The target was a TIGR04076 family protein from Archaea: MEILLKNVYVGIFINHVFYQDAVIEMIDMHEVKITVLKRFHPSDVFEKSPATPVEPMGACGAFADGQEFISKGGVMPKEFPCTTAWITLYPNVRVLSFGGDIPWFKEKRVSITCCPDGLRPVIFKVERI

The starting antibody Fv, numbered sequentially along each chain, was: VH: QVQLQESGPGLVKPSETLSLTCTVSGFSISSYFWHWVRQAPGKGLEWLGVIYENGQTNYNTPFTSRLTISVDTSKNQFSLKLSSVTAADTAVYYCARKRDSYFDHWGQGTLVTVSS VL: EIVLTQSPDFQSVTPKEKVTITCRASQSIDKDFHWYQQKPDQSPKLLIKHATTLQSGIPSRFSGSGSGTDFTLTINSLEAEDAATYYCQQAARFPLTFGQGTKLEIK

Predicted complex (target, then binder):
């Protein structure tokens, strides 16, 4: 309850400040770098696929190893190829862009996460810069 | 029965814009990754760029300032525009569908000659 | 950029013989590596995907092997219709790149 109310209050406050316009850059959002760390092939995840694709699959073709993207203002980066992957990245981007840290890593400013593809996931590093 | 067919002018004057259209039949253009690849006479294949399902593009580095790839889902077509062409842009231009990481369907190719 | 170097550039071969074409990558590639055949005045045709998987409709005399930086296309008993130029391709890193091609001719 309290966490939900704080989040709603922050959202309302941000919108109110934008409507008044004349003063206001009250929330400093950090840029966030997204790096493609690894693209799994289905055979890397399973000896035998738990479901049969319509055609044989390889690693995801939308991304390349080591590819980097910059999110500014919490927005999907230019040239980012997959909206579905962005959906799973966005919570991490949002936390990092507001200056938060992910509590189960010793390192500050980072998160390791993946796209929603369970058969051939793409692994991302998300970093506040 | 997926078929891709390039169309457009076969001759373009230097400094003008090369413009090609790929018409896709037998499959919806909105589901895959659509690429342009070219081949200069007697030379190998050169990847130009891709348009993604969300409308974003990725272009090969030498072409980032000159290349535009766009899609028209209502006509099941995607297009190439290459500005400020020179004789070095003379090539056979292919459109291709990429599934996963490989090109499983190619157009027949169209020769575009850049000449005065 | 990953450079793909094919060997040989050209080979004249007798029907029924075994043909081996190699492709060396400048950086390690997992499975986003593919082979294409291009006959004169035709578009490329996919032969082998993911280094080793034969595309549907391709004769079983074609096979692929290799991983990392060294990949091989083999034609176990060459037929006259196999006269073509063969290209390797990688999609592990942008920009996508092709090898320079290997032209096979029939003696």
């Amino acid at each position: 309850m309290e966490i939900l109310l704080k989040n709603v209050y922050v959202g309302i406050f941000i919108n109110h400040v934008f409507y008044q316009d004349a003063v206001i850059e009250m929330i400093d959002m950090h840029e966030v770098k997204i790096t493609v760390l690894k693209r799994f092939h289905p055979s890397d995840v399973f000896e035998k696929s738990p479901a049969t694709p319509v055609e044989p699959m390889g690693a995801c073709g939308a991304f390349a190893d080591g590819q980097e993207f910059i999110s500014k203002g919490g927005v999907m980066p230019k040239e980012f190829p997959c909206t579905t992957a962005w959906i799973t990245l966005y919570p991490n981007v949002r936390v990092l862009s507001f200056g938060g840290d992910i509590p189960w890593f010793k390192e500050k400013r980072v998160s390791i996460t993946c796209c929603p593809d369970g058969l051939r996931p793409v692994i991302f590093k998300v970093e506040r810069i | 029965q997926v078929q891709l067919q390039e169309s457009g002018p076969g001759l373009v004057k230097p400094s003008e814009t090369l413009s090609l259209t790929c018409t896709v039949s037998g499959f919806s253009i909105s589901s895959y990754f659509w690429h342009w690849v070219r081949q200069a006479p007697g030379k190998g294949l050169e990847w130009l760029g891709v348009i993604y399902e969300n409308g974003q593009t990725n272009y090969n580095t030498p072409f980032t300032s000159r290349l535009t790839i766009s899609v028209d889902t209502s006509k099941n077509q995607f297009s190439l525009k290459l500005s400020s062409v020179t004789a070095a842009d003379t090539a056979v231009y292919y459109c291709a569908r990429k599934r996963d990481s490989y090109f499983d369907h190619w157009g027949q190719g169209t020769l575009v000659t850049v000449s005065s | 950029e990953i450079v793909l170097t094919q060997s040989p550039d050209f080979q004249s071969v007798t029907p029924k013989e075994k043909v081996t074409i190699t492709c060396r990558a400048s950086q390690s590639i997992d499975k986003d590596f593919h082979w294409y055949q291009q006959k004169p005045d035709q578009s490329p045709k996919l032969l082998i995907k993911h280094a080793t998987t034969l595309q549907s409709g391709i004769p079983s005399r074609f096979s692929g092997s290799g991983s990392g930086t060294d990949f091989t296309l083999t034609i176990n008993s060459l037929e006259a219709e196999d006269a073509a130029t063969y290209y390797c391709q990688q999609a592990a890193r942008f920009p996508l790149t092709f090898g320079q091609g290997t032209k096979l001719e029939i003696k």

All structures and effects on binding described here were predicted by a model, not measured in a laboratory.

## Heavy Y52V + N54V

The first variant put valines in place of a tyrosine and an asparagine in CDR-H2. The starting antibody could not be placed reliably on the target, so their contacts were unknown. From what the model said, heavy Y52V + N54V likely diminished binding. The variant's position was also uncertain, though losing side chains able to hydrogen-bond may have mattered.

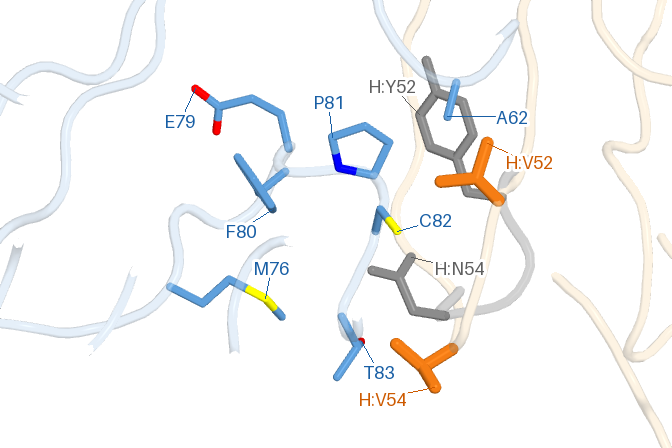
Heavy Y52V + N54V near target A62, F80, P81 and T83, with old side chains in gray, new ones in orange and target residues in blue. The close-ups each come from a single predicted structure, whose polar contacts are dashed; some don't hold up in repeat predictions, and the text doesn't count them.

## Heavy D100G + light K31S

These substitutions removed a negative charge from CDR-H3 and a positive one from CDR-L1, neither with known partners. Under heavy D100G + light K31S, the predicted interface became weaker. No dependable structure emerged to explain why.

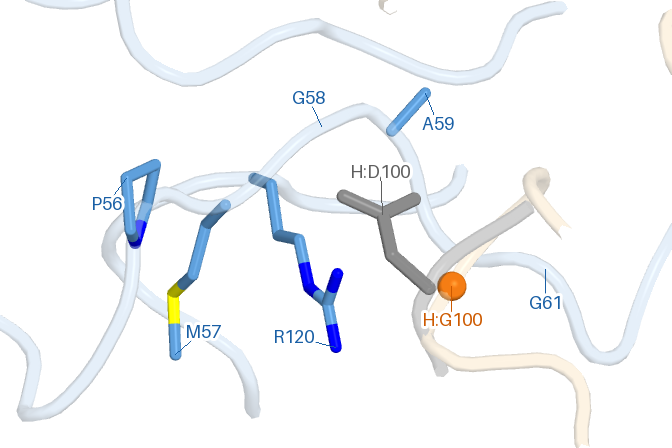
Heavy D100G with target M57, G58 and R120.

## Light D30R + A92Y

Here a charge was reversed in CDR-L1 and a small CDR-L3 residue became aromatic, both at sites with unresolved contacts. When modeled, light D30R + A92Y appeared to impair binding. The complex remained too uncertain to implicate either charge or bulk.

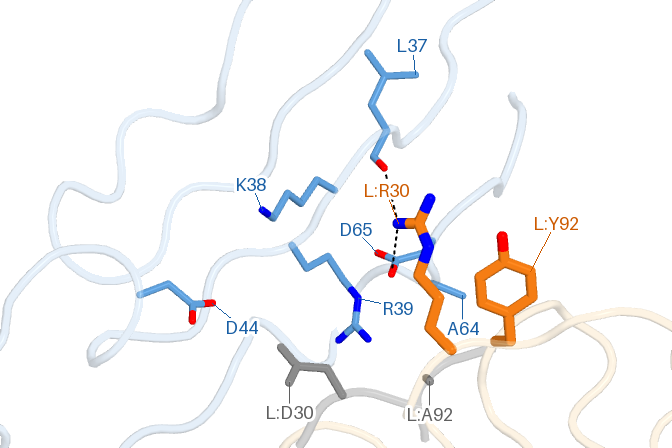
Light D30R + A92Y with target K38, R39, D44 and D65.

## Heavy D104G

An aspartate at the base of CDR-H3, its contacts unknown, became glycine. With heavy D104G on the binder, predicted binding was down against the parent sequence, still the starting antibody. Glycine may have loosened the loop, but there were no reliable contacts to check.

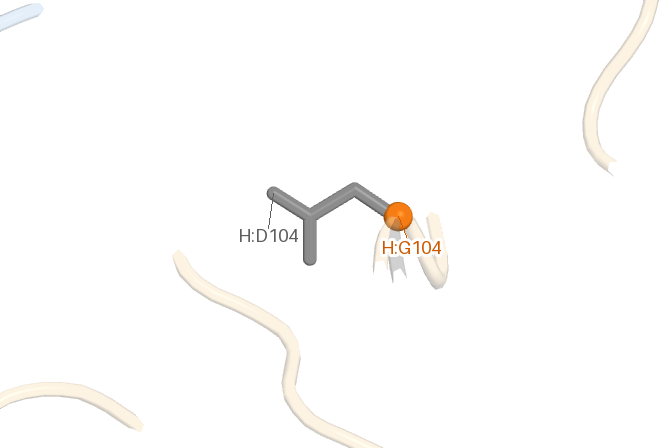
Heavy D104G, with the old binder laid onto the new pose and no target residue close enough to draw.

## Heavy Y52V + R99Y

Valine returned at heavy 52, this time alongside a tyrosine replacing a CDR-H3 arginine. Neither original residue had assignable partners. The thing to know about heavy Y52V + R99Y is that it weakened the computed interaction. The antibody's placement stayed unresolved, and so did the cause.

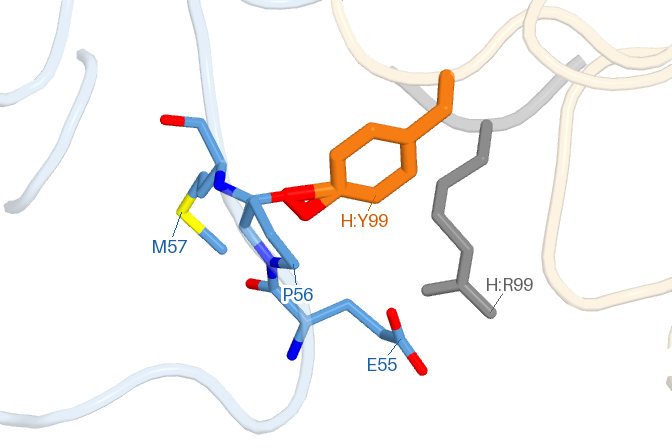
Heavy R99Y with target E55, P56 and M57.

## Heavy K98S + D100S

Serines replaced two oppositely charged CDR-H3 residues whose contacts were undetermined. According to the model, heavy K98S + D100S likely reduced binding. Again, no trustworthy structure was available to supply a reason.

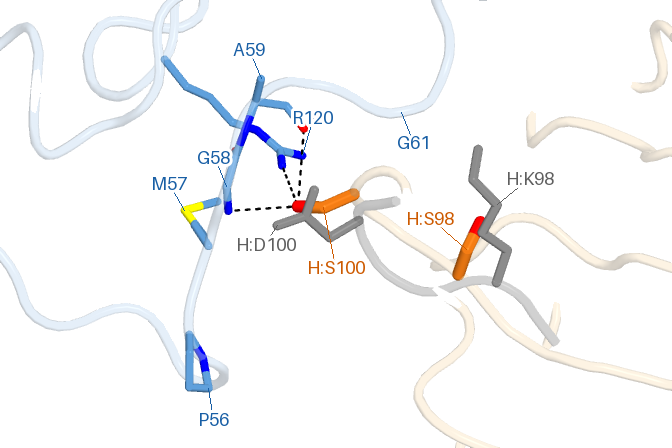
Heavy K98S + D100S with target G58, G61 and R120.

## Heavy Y52L + Q56R

In CDR-H2, still without a defined place on the target, tyrosine became leucine and glutamine became arginine. Under heavy Y52L + Q56R, the interface was expected to weaken, with no clear contacts to show why. Aliphatic replacements at heavy 52 had now repeatedly fared poorly, though always beside a second substitution.

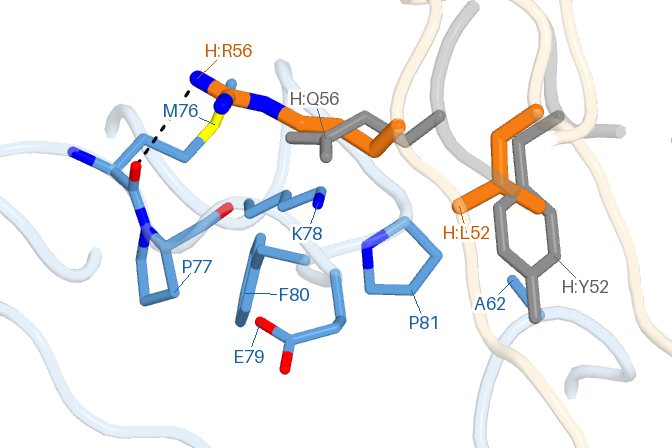
Heavy Y52L + Q56R with target A62, K78, E79 and P81.

## Light H50Y

This variant exchanged a CDR-L2 histidine, whose partners were unknown, for tyrosine. In the model, light H50Y appeared to enhance binding, and the variant became the parent sequence.

The antibody now took up a well-defined position, with light Y50 resting against target G58. Glycine leaves the backbone accessible, and the larger ring may have covered that surface better. Because the substitution came alone, the gain can be assigned to it.

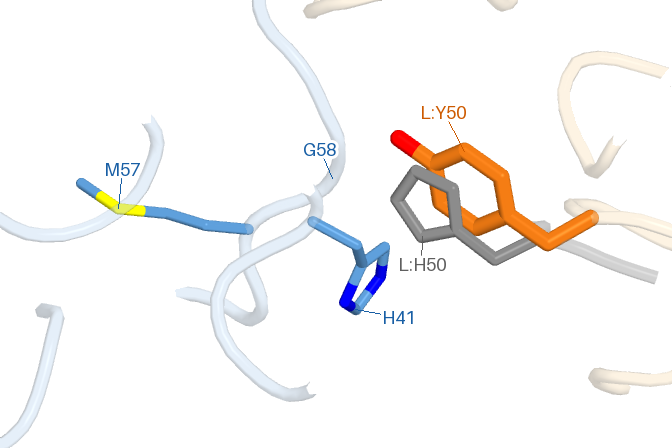
Light H50Y with target H41, M57 and G58.

## Heavy T57Y + light F94Y

Tyrosines replaced heavy T57, which only grazed target E79, and light F94, which lay against target A64 and Q67. With heavy T57Y + light F94Y, predicted binding fell far below that of the parent sequence.

The model could no longer place the antibody reliably. Extra bulk at heavy 57 or a poorly accommodated hydroxyl at light 94 could have been responsible.

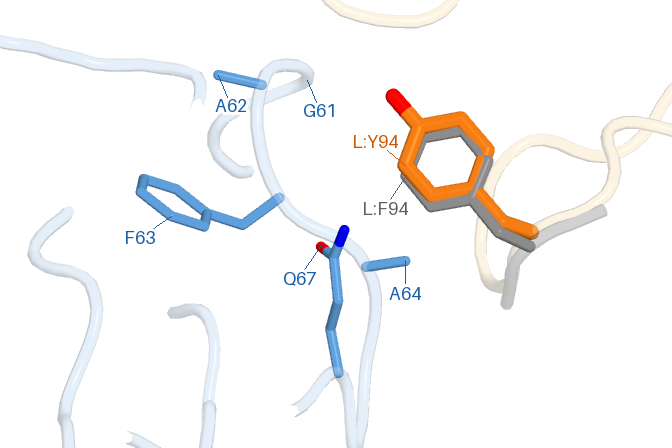
Light F94Y with target A62, A64 and Q67.

## Heavy N54S + light Y50R

Serine replaced heavy N54, which hydrogen-bonded to the backbone of target F80 and P81, while arginine replaced light Y50 beside target G58. The main point about heavy N54S + light Y50R is that it greatly weakened the predicted interaction.

Once more the complex lost its defined arrangement. Serine may have been too short to reach the backbone, and flexible, charged arginine may have been a poor substitute for the ring.

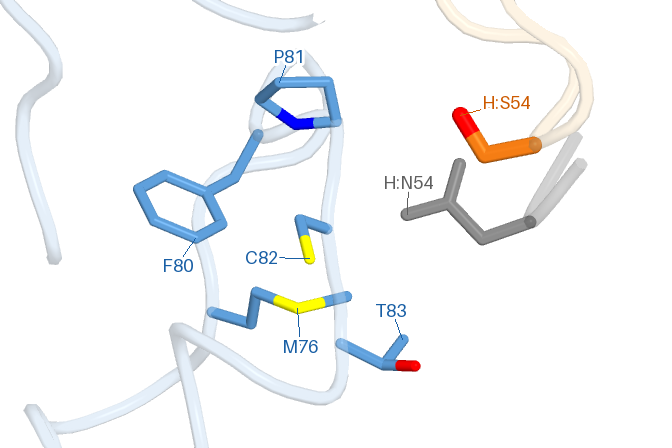
Heavy N54S with target F80, P81 and T83.

## Heavy Q56A + light D30S

Both substitutions shortened a side chain. Heavy Q56 had touched target E79 and F80 and hydrogen-bonded to the E79 backbone, while light D30 had no consistent partner. By the model's account, heavy Q56A + light D30S likely enhanced binding by a large margin, and both were carried forward.

Heavy A56 still touched target E79, heavy N54 gained contact with target P81, and light S30 brushed target R39 and D65. Alanine may have let CDR-H2 settle better despite the lost hydrogen bond, and serine may have eased repulsion near target D65. Their separate contributions were not tested.

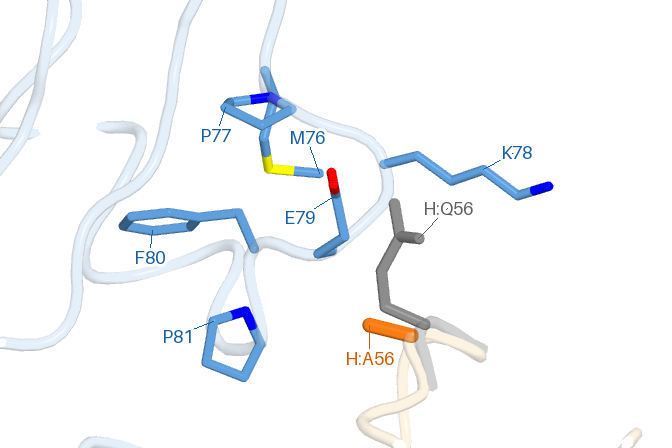
Heavy Q56A with target E79, F80 and P81.

## Light F94W + L96Q

In CDR-L3, tryptophan replaced light F94, which touched target A64 and Q67, and glutamine replaced light L96, which made no lasting target contact. Under light F94W + L96Q, the predicted interface became stronger, and both joined the parent sequence.

Light W94 lay against target Q67, while light Q96 still lacked a steady partner. Heavy N54 gained a hydrogen bond to target T83, and heavy N58 bonded to target Q67 and the E79 backbone. Meanwhile, heavy K98 and light R93 lost hydrogen bonds to the backbone of target G61 and D65, respectively. The larger ring may have shifted the fit toward CDR-H2, although an indirect effect of the glutamine is also possible.

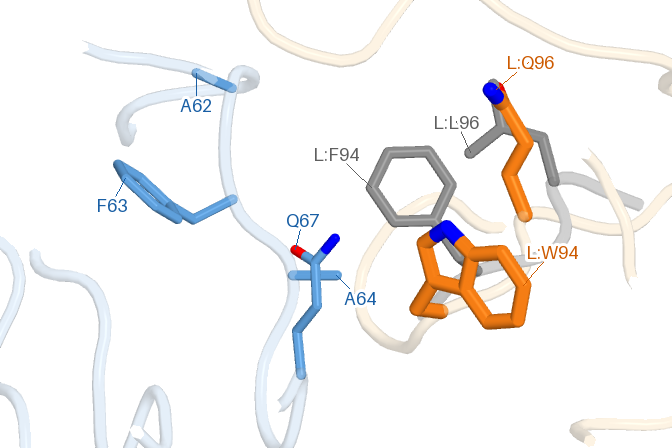
Light F94W + L96Q with target A62, F63, A64 and Q67.

## Heavy Y52Q + T57Y

Glutamine replaced heavy Y52, which sat against target A62 and P81 and hydrogen-bonded to the A62 backbone. Tyrosine replaced heavy T57, which skimmed target K78 and E79. As modeled, heavy Y52Q + T57Y appeared to impair binding severely.

Heavy Q52 touched target P81 and bonded to its backbone but gave up target A62. Heavy N54 lost its bond to target F80 and its packing with P81, and heavy Y32 lost its bond to target E55. New contacts, from heavy Y57 to target K78 and from light W94 to target A64 and D65, did not compensate. The ring at heavy 52 plausibly supported the loop's fit, but heavy T57Y had also appeared in an earlier steep decline.

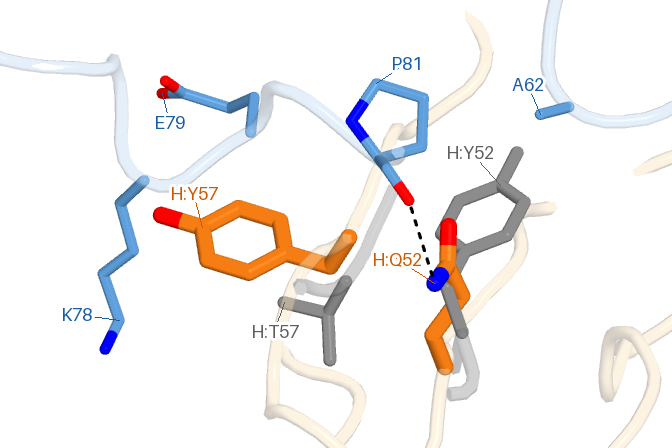
Heavy Y52Q + T57Y with target A62, K78, E79 and P81.

## Heavy R99G + D100N

This variant removed neighboring charges in CDR-H3. Heavy R99 had formed a salt bridge with target E55, while heavy D100 formed one with target R120 and hydrogen-bonded to the target G58 backbone. The thing to know about heavy R99G + D100N is that it left the predicted interaction about the same, so the parent sequence stayed.

Heavy G99 only grazed target G61. Heavy N100 touched target M57 and hydrogen-bonded to target R120 and the backbone of P56 and G58. These neutral contacts may have offset both the lost salt bridges and a new like-charge approach between light D32 and target D65.

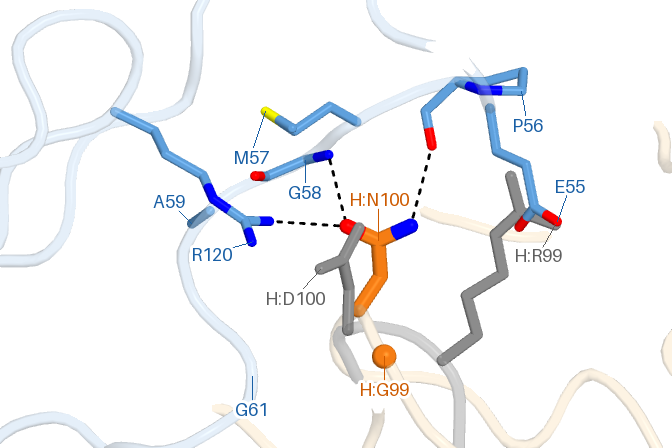
Heavy R99G + D100N with target E55, P56, G58 and R120.

## Heavy D100W + light A91L

Larger hydrophobic residues replaced heavy D100, the partner of target G58 and R120, and light A91, which faintly touched target R39 and A64. With heavy D100W + light A91L on the binder, predicted binding was down against the parent sequence.

Heavy W100 lay across target M57, G58 and R120 and bonded to the P56 backbone, while the light L91 backbone bonded to target R39. Heavy K98 and light W94 also gained contacts. However, the salt bridge to target R120 and the bond from heavy Y32 to target E55 disappeared, suggesting that added bulk did not make up for those polar pairings.

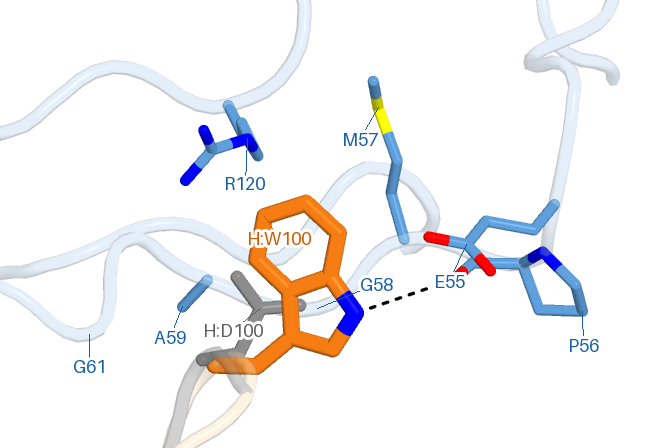
Heavy D100W with target P56, M57, G58 and R120.

## What the target wants

The best design carried heavy Q56A and light D30S + H50Y + F94W + L96Q, and was predicted to bind far better than the start, with a confidently modeled interface.

Its sequence was: VH: QVQLQESGPGLVKPSETLSLTCTVSGFSISSYFWHWVRQAPGKGLEWLGVIYENGATNYNTPFTSRLTISVDTSKNQFSLKLSSVTAADTAVYYCARKRDSYFDHWGQGTLVTVSS VL: EIVLTQSPDFQSVTPKEKVTITCRASQSISKDFHWYQQKPDQSPKLLIKYATTLQSGIPSRFSGSGSGTDFTLTINSLEAEDAATYYCQQAARWPQTFGQGTKLEIK

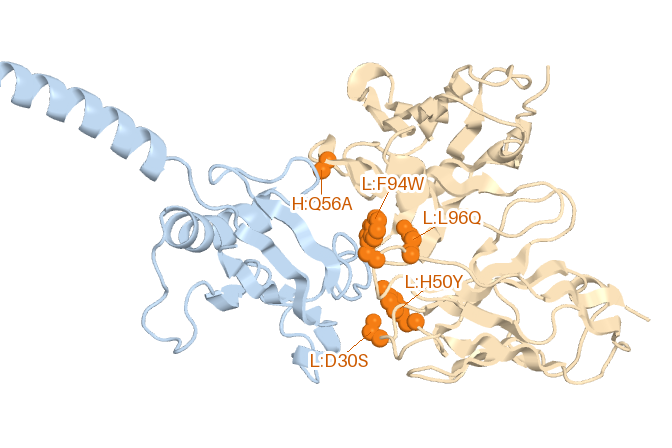
The whole final complex, with the target in pale blue, the binder in pale orange and side chains that differ from the start as orange spheres.

In the heavy chain, the predictions favored a CDR-H2 fitted to target A62 and the stretch from E79 to T83. That meant tyrosine at heavy 52, hydrogen-bonding asparagines at 54 and 58, and a small residue at 56. Heavy F33 covered target G61 and A62, and heavy Y32 and R99 engaged target E55. Heavy 100 seemed best served by a polar partner for target G58 and R120, although the charges at heavy 99 and 100 could be removed together with little predicted change.

In the light chain, the clearest preference was tyrosine over histidine at 50, where the ring ended up against target H41, as did light K31. The predictions also favored a small neutral residue at light 30 and tryptophan at 94 against target Q67, accompanied by glutamine at light 96. Light D32 supplied a negative charge for target R39, the light A92 backbone bonded to target R39 and D65, and light R93 rested against target D65.

The predictions argued against replacing the rings at heavy 52 and light 50, shortening heavy 54, putting bulky aromatics at heavy 57 or 100, and placing glycine at heavy 104. Of these, only the glycine was tested alone, so the other cautions are inferences from paired substitutions.